# A nanobody against a Rhizobiaceae acylphosphatase

The starting design is a 122-residue nanobody that sits across the helices and a neighbouring strand of an acylphosphatase from Rhizobiaceae. All structures, and all verdicts on whether binding improves, worsens or holds, are computed rather than measured.

Target: MDMVADFTFKGSLVCESFLGFARHRAARLDLQLDIARCDDASARMSVTGAEALVDMFEMACSLGPYDCLITDIERTDRSS

Starting nanobody: QVQLQESGGGLVQPGGSLRLSCAASGFTIKDNGLYWVRQAPEKGLEWVSTINIREGYTYYKDSVKGRFTVSRDNAKNTLYLQMNSLKPEDAAQYYCARYVEDDDDPFSPKYRGQGTQVTVSS

Co-folded model of the target and the binder:
Amino acid sequence: MDMVADFTFKGSLVCESFLGFARHRAARLDLQLDIARCDDASARMSVTGAEALVDMFEMACSLGPYDCLITDIERTDRSS
Amino acid sequence: QVQLQESGGGLVQPGGSLRLSCAASGFTIKDNGLYWVRQAPEKGLEWVSTINIREGYTYYKDSVKGRFTVSRDNAKNTLYLQMNSLKPEDAAQYYCARYVEDDDDPFSPKYRGQGTQVTVSS
């Protein structure tokens, strides 16, 4: 059963690197990713797919690429 | 060679507590991102908690927030998962895993241990 999660990743970001990382992980996990915005302090996006895989996406992004530091993650799940 | 060994599992009653340990060798935990995953019978792997290599920031799956705490002891090169207020749905084989930044699947078993069993029953 698919769900949608809205994420805000906060920290110190290099957007090209972070968004590339996020897109790559979403593709490997067979998740739909919709990027809303990104700047040097935060990235906002929506992720659609199986709950376990959305959780793993969150875990991977919390570690991020080497040039980004994530300090906080806000997640809101939507009922479908 | 990288190795992780989980321990500290056991049988507890609902509401009980356990502390899992993950002893690392072949790498230094302070320089690595680490995470806990779990697997219940006939289910896939489920992410539980992550500790970031920088600043030690911690992250939790919503269902365990406020009940589980991940921490590390760099002197002992050991990761811990303190599990409080345990519920039947927490029963699973628990694995710790090392994160690598390359294209490896975060669910890949190549950087996790053999696991430790947590059973929650009345």

Numbering is sequential along each chain, not an antibody scheme. The binder's Tyr35, Trp47 and Phe107 cover a helical patch around target Met56 and Met59, while its Lys61 pairs with target Asp55. In CDR2, Tyr57 and Tyr59 lie along target residues Leu69 to Ile73. CDR3 rests Tyr99 on target Leu63 and extends acidic residues toward target His24 and Arg25. Each step modifies the best design so far, the parent.

## Step 1: Arg54Phe/Tyr57Trp

Arg54Phe/Tyr57Trp is computed to be neutral, so the parent stays. Position 54 trades hydrogen bonds to the backbone of target Tyr66 and Cys68 for contact with Leu69. Trp57 covers target Leu69 and Thr71, as the tyrosine does.

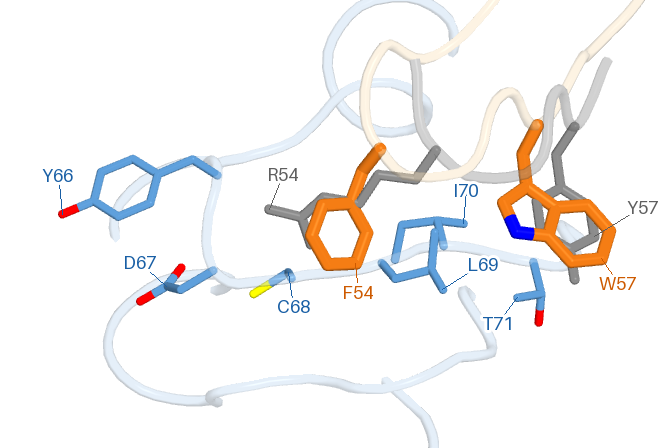
Arg54Phe/Tyr57Trp beside target Tyr66 to Thr71, with old side chains gray, new ones orange and target residues blue. Each close-up shows one of several predicted models, with close polar atoms joined by dashes; the description keeps to bonds found in a majority of the models.

## Step 2: Tyr59Phe/Phe107Ile

Tyr59Phe/Phe107Ile gives a large predicted gain and becomes the parent. Without its hydroxyl, ring 59 loses a hydrogen bond to the backbone of target Ile70 but adds Thr71 and Asp72 to its contacts with Ser62, Ile70 and Ile73. Ile107 lets go of target Met56, and binder Thr50 gains a hydrogen bond to target Ser62. Better seating of the ring is a plausible cause, though neither replacement is tested alone.

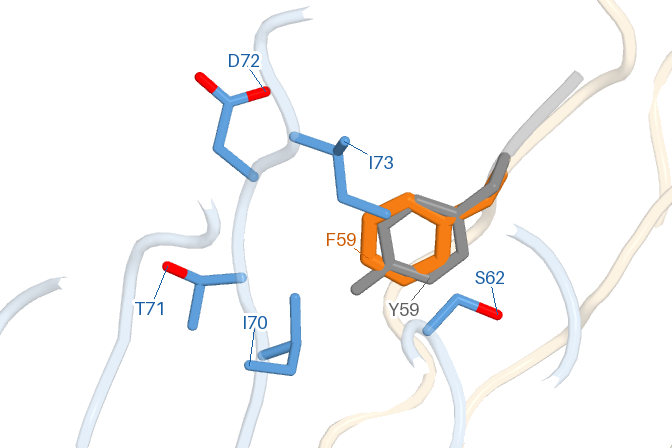
Tyr59Phe against target Ser62 and Ile70 to Ile73.

## Step 3: Lys30Arg/Ile53Ala/Thr58Lys/Ile107Phe

Lys30Arg/Ile53Ala/Thr58Lys/Ile107Phe outperforms the parent in silico, and all four replacements are carried forward. The restored Phe107 exchanges target Leu29 for Met56 while keeping Leu53; the other three make no lasting contact. Binder Asp104 also gains a salt bridge to target Arg28, so some of the benefit may be indirect.

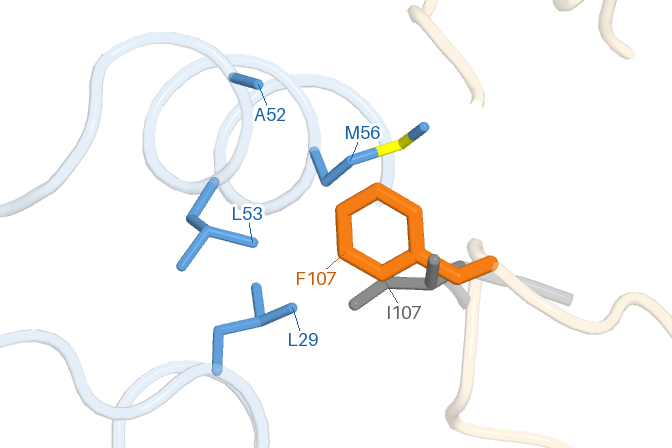
Ile107Phe among target Leu29, Leu53 and Met56.

## Step 4: Tyr35Leu/Phe59His

Tyr35Leu/Phe59His is expected to hurt badly and is dropped. Leu35 no longer reaches target Met59. The more polar His59 leaves target Ile70, Thr71 and Asp72 to hydrogen-bond with Glu58, and the whole pose shifts, suggesting that the original rings help hold it.

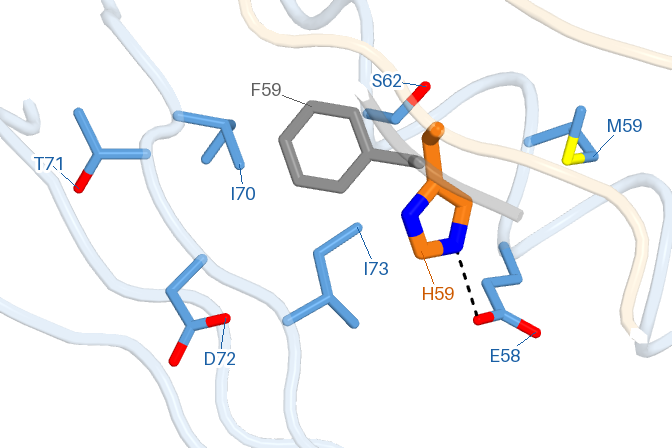
Phe59His with target Glu58, Met59, Ser62 and Ile70 to Ile73.

## Step 5: Thr50Phe/Glu101Val

A large predicted loss rules out Thr50Phe/Glu101Val. The variant cannot be placed reliably, so its contacts are unknown. In the parent, Thr50 hydrogen-bonds to target Ser62, and Glu101 lies against target Phe21, Pro65 and Tyr66. Crowding by a ring at 50 is one possible explanation.

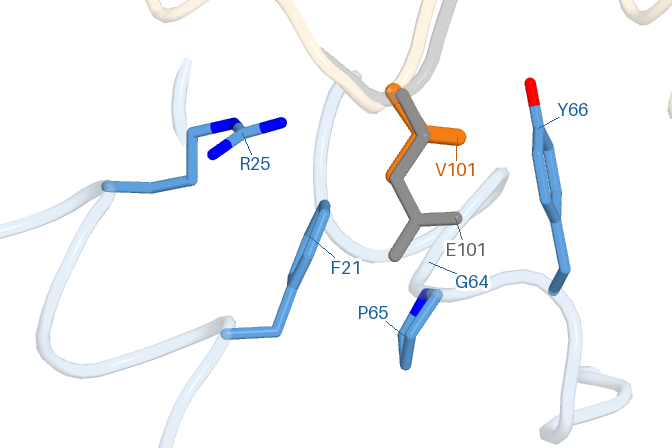
Glu101Val, laid onto the parent's pose, near target Phe21, Arg25, Pro65 and Tyr66.

## Step 6: Tyr57Ile/Phe59Tyr

Tyr57Ile/Phe59Tyr underperforms in silico and is not kept. Ile57 still touches target Leu69 and Thr71, but Tyr59 bonds to target Glu58 and gives up Ile70 through Asp72. As with histidine, a polar group appears to draw this ring off the strand.

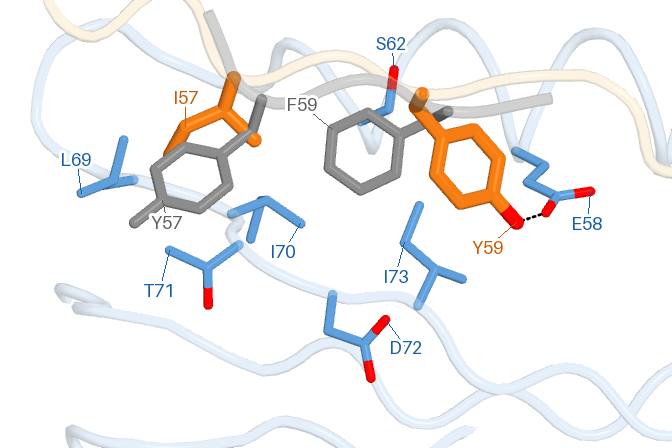
Tyr57Ile/Phe59Tyr near target Glu58, Ser62 and Leu69 to Ile73.

## Step 7: Arg54Ile/Phe59Tyr

Arg54Ile/Phe59Tyr is computed to be unfavorable, leaving the parent in place. Position 54 has no stable contact before or after. Tyr59 keeps the phenylalanine's contacts and adds hydrogen bonds to the backbone of target Ile70 and Thr71. Binder Pro106 loses target Met56, but the contacts offer no clear explanation.

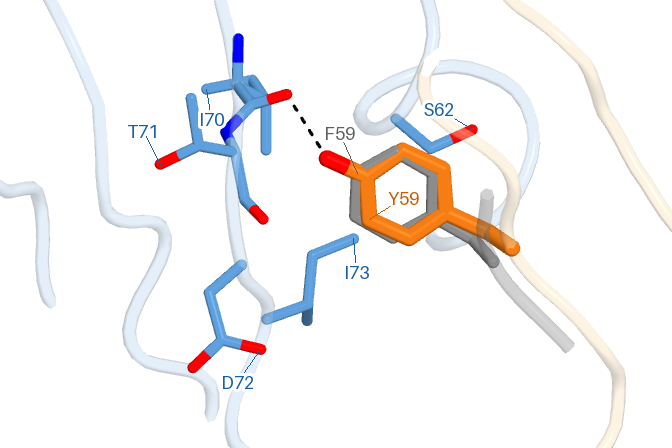
Phe59Tyr beside target Ser62 and Ile70 to Ile73.

## Step 8: Phe59Tyr/Tyr99Met

With Phe59Tyr/Tyr99Met the predicted loss is large, and the pair is discarded. Tyr59 bonds to the backbone of target Ile70 but loses Thr71 and Asp72. Met99 touches target Ala60 and Leu63, yet has no hydroxyl to preserve the hydrogen bond to the Gly64 backbone. Either change could be responsible.

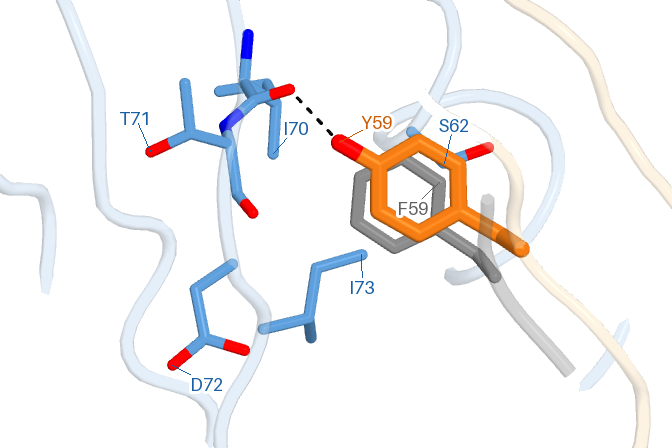
Phe59Tyr with target Ser62 and Ile70 to Ile73.

## Step 9: Tyr35Phe/Asp104Lys

Tyr35Phe/Asp104Lys is computed to be strongly unfavorable and is set aside. Phe35 stays on target Met59. Lys104 replaces the salt bridge to target Arg28 with two neighbouring positive charges and loses the hydrogen bond to target His24. Repulsion probably contributes.

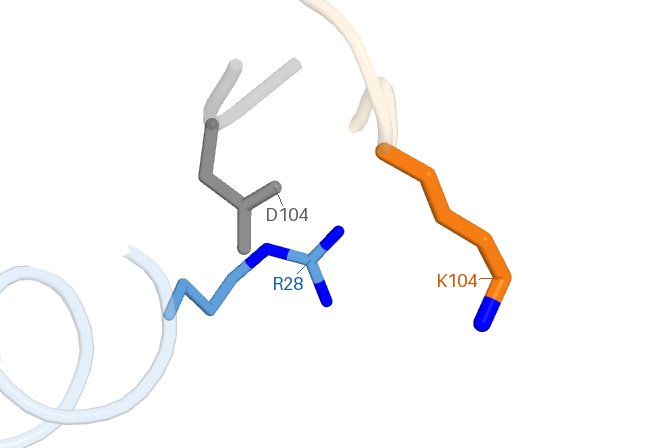
Asp104Lys beside target Arg28, with the parent laid onto the new pose.

## Step 10: Tyr99Asn/Asp104Ala

Tyr99Asn/Asp104Ala is expected to hurt, so the parent stands. Asn99 retains target Leu63 but loses the bond to Gly64, while Ala104 only grazes target Arg28 and cannot form a salt bridge. CDR3 seems to loosen, since its Pro106 and Phe107 also shed contacts.

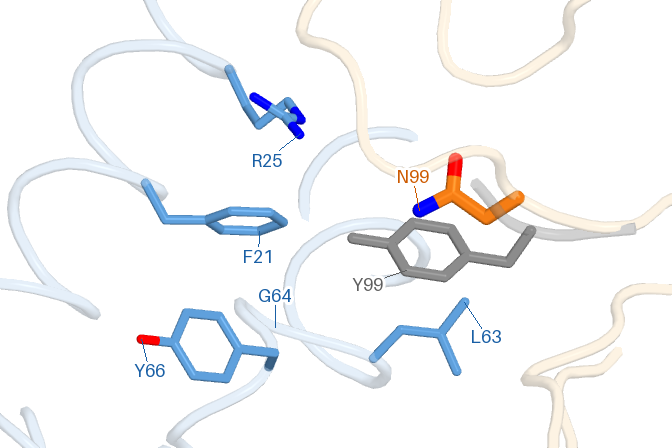
Tyr99Asn near target Phe21, Leu63 and Gly64.

## Step 11: Tyr57Arg/Phe59Pro/Tyr99Arg/Pro106Leu

In silico, Tyr57Arg/Phe59Pro/Tyr99Arg/Pro106Leu underperforms by a wide margin and is rejected. Arg57 loses target Leu69, and Pro59 loses target Ser62. Arg99 preserves the bond to target Gly64 and Leu106 touches more of the helices, but this apparently cannot offset the removal of three aromatic rings.

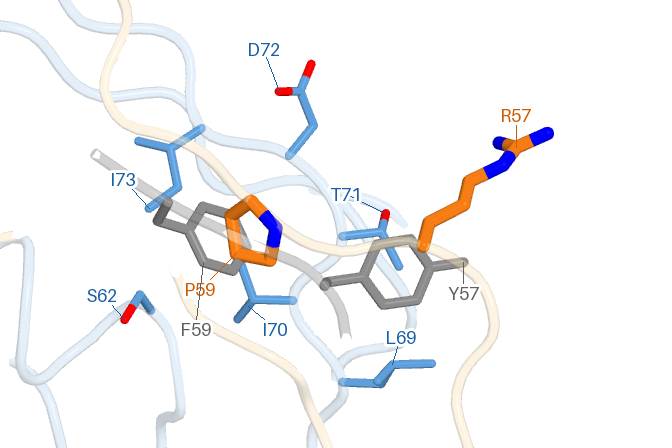
Tyr57Arg/Phe59Pro along target Ser62 and Leu69 to Ile73.

## Step 12: Tyr35Phe/Tyr57Arg

Tyr35Phe/Tyr57Arg brings a large predicted loss and goes no further. Arg57 again keeps target Thr71 but not Leu69, whose hydrophobic side chain may suit a charged partner poorly. Phe35 holds target Met59, although in both variants carrying it binder Tyr99 loses its bond to target Gly64. The hydroxyl at 35 may therefore help position CDR3.

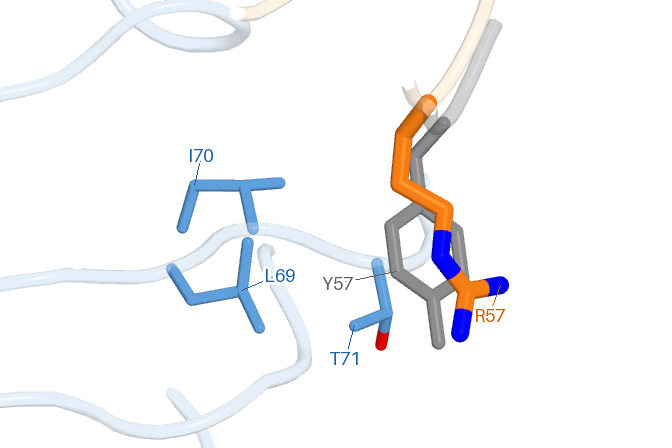
Tyr57Arg beside target Leu69, Ile70 and Thr71.

## Step 13: Phe59Met/Asp104Glu

Phe59Met/Asp104Glu is expected to hurt considerably and is not adopted. Met59 of the binder leaves the strand for the target helix around Glu58 and Ser62. Glu104 keeps its charge but scarcely meets target Arg28, suggesting that side-chain length matters here too.

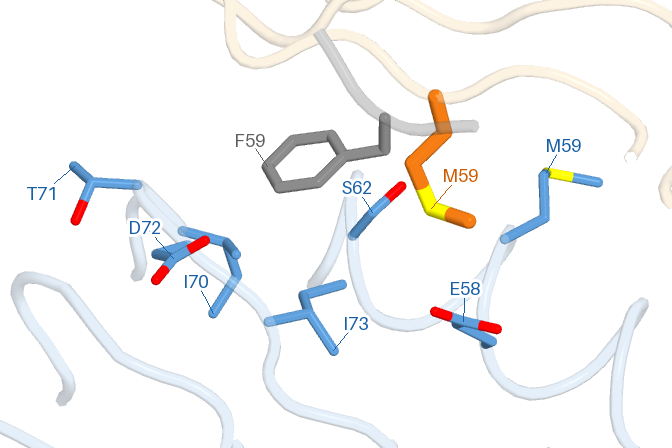
Phe59Met with target Glu58, Met59, Ser62 and Ile70 to Ile73.

## Step 14: Phe59Tyr/Glu101Pro

Phe59Tyr/Glu101Pro is computed to be highly unfavorable, and the parent remains. Tyr59 again trades contact with target Thr71 and Asp72 for a bond to the Ile70 backbone. Pro101 loses the glutamate's hydrogen bonds and touches only target Tyr66.

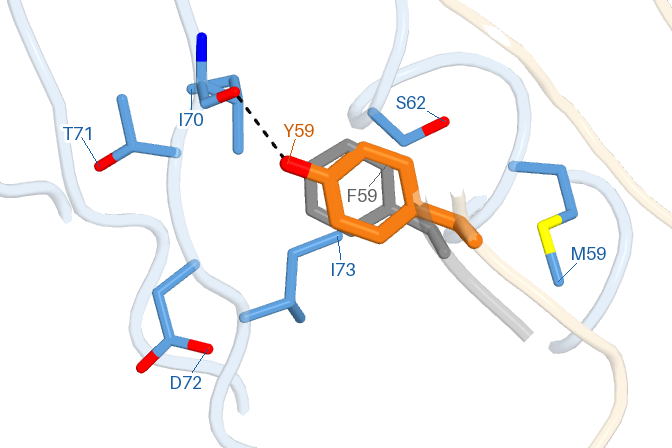
Phe59Tyr near target Met59, Ser62 and Ile70 to Ile73.

## Step 15: Tyr57Phe/Tyr99Leu/Asp104Asn/Phe107Leu

A large predicted loss eliminates Tyr57Phe/Tyr99Leu/Asp104Asn/Phe107Leu. Phe57 keeps the tyrosine's contacts, but Leu99 cannot bond to target Gly64, neutral Asn104 forfeits the salt bridge to target Arg28, and Leu107 loses target Leu53. These costs may add up.

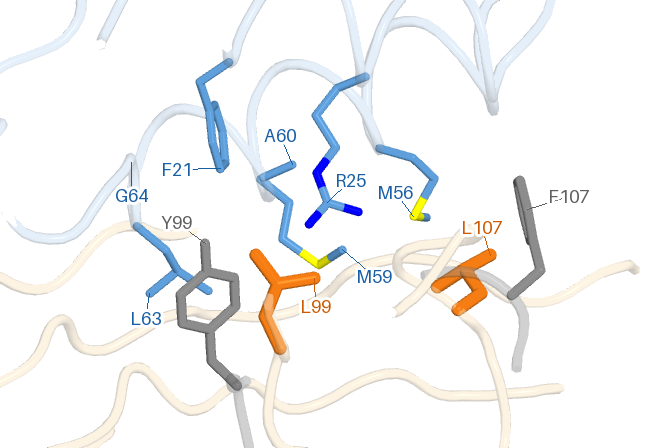
Tyr99Leu/Phe107Leu among target Arg25, Met56, Ala60, Leu63 and Gly64.

## Step 16: Tyr57Phe/Asp103Glu

Tyr57Phe/Asp103Glu underperforms in silico and is left behind. Phe57 still covers target Leu69 and Thr71, and position 103 goes from brushing target Arg25 to making a backbone hydrogen bond with it. The contacts do not account for the result.

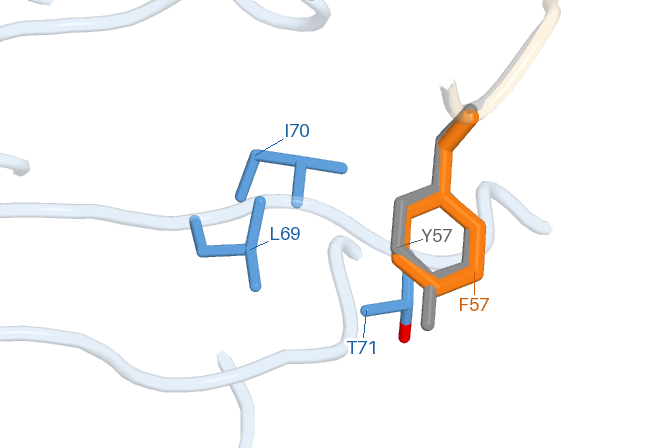
Tyr57Phe against target Leu69, Ile70 and Thr71.

## Step 17: Glu101Pro/Pro109Asp

Glu101Pro/Pro109Asp is expected to help and is kept. Position 101 gives up its target contacts, and 109 has no persistent ones before or after. Binder Phe107, however, gains target Arg25, Met59 and Ala60, while binder Asp104 loses contacts with target His24 and Arg28. Because proline restricts the backbone, relocating one plausibly reshapes CDR3. Glu101Pro also appears in step 14, so its value may depend on the accompanying replacement.

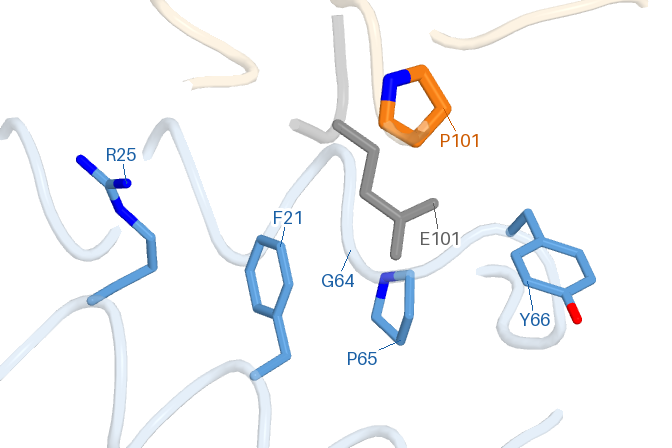
Glu101Pro near target Phe21, Arg25, Pro65 and Tyr66.

## The final design

The best design is that of step 17, a large predicted gain over the start, carrying Lys30Arg/Ile53Ala/Thr58Lys/Tyr59Phe/Glu101Pro/Pro109Asp. Its interface is modelled with confidence.

Final nanobody: QVQLQESGGGLVQPGGSLRLSCAASGFTIRDNGLYWVRQAPEKGLEWVSTINAREGYKFYKDSVKGRFTVSRDNAKNTLYLQMNSLKPEDAAQYYCARYVPDDDDPFSDKYRGQGTQVTVSS

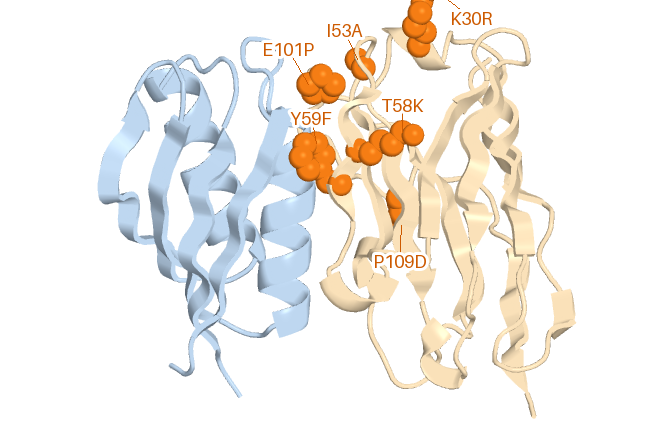
The final complex, with the target pale blue, the binder pale orange and side chains that differ from the start as orange spheres.

## What this target wants

The predictions favor aromatic coverage of two surfaces. Along the strand, binder Phe59 spans target Ser62 and Ile70 to Ile73, while binder Tyr57 covers target Leu69 and Thr71; tryptophan may also be tolerated at 57. On the helical face, binder Tyr35, Trp47, Tyr99 and Phe107 gather around target Met59 and Leu63.

Polar anchors complete the modelled interface: a small hydroxyl-bearing residue at 50 for target Ser62, tyrosine at 99 for the target Gly64 backbone, and lysine at 61 for target Asp55. Target Arg28 pairs with a CDR3 aspartate, Asp104 earlier and Asp105 in the final design.

The predictions disfavor variants that replace Phe59, even with tyrosine, or that lose Tyr35 or Tyr99, put bulk at 50, or place positive charge at 57 or 104. Since the replacements always come in groups, each of these preferences is an inference.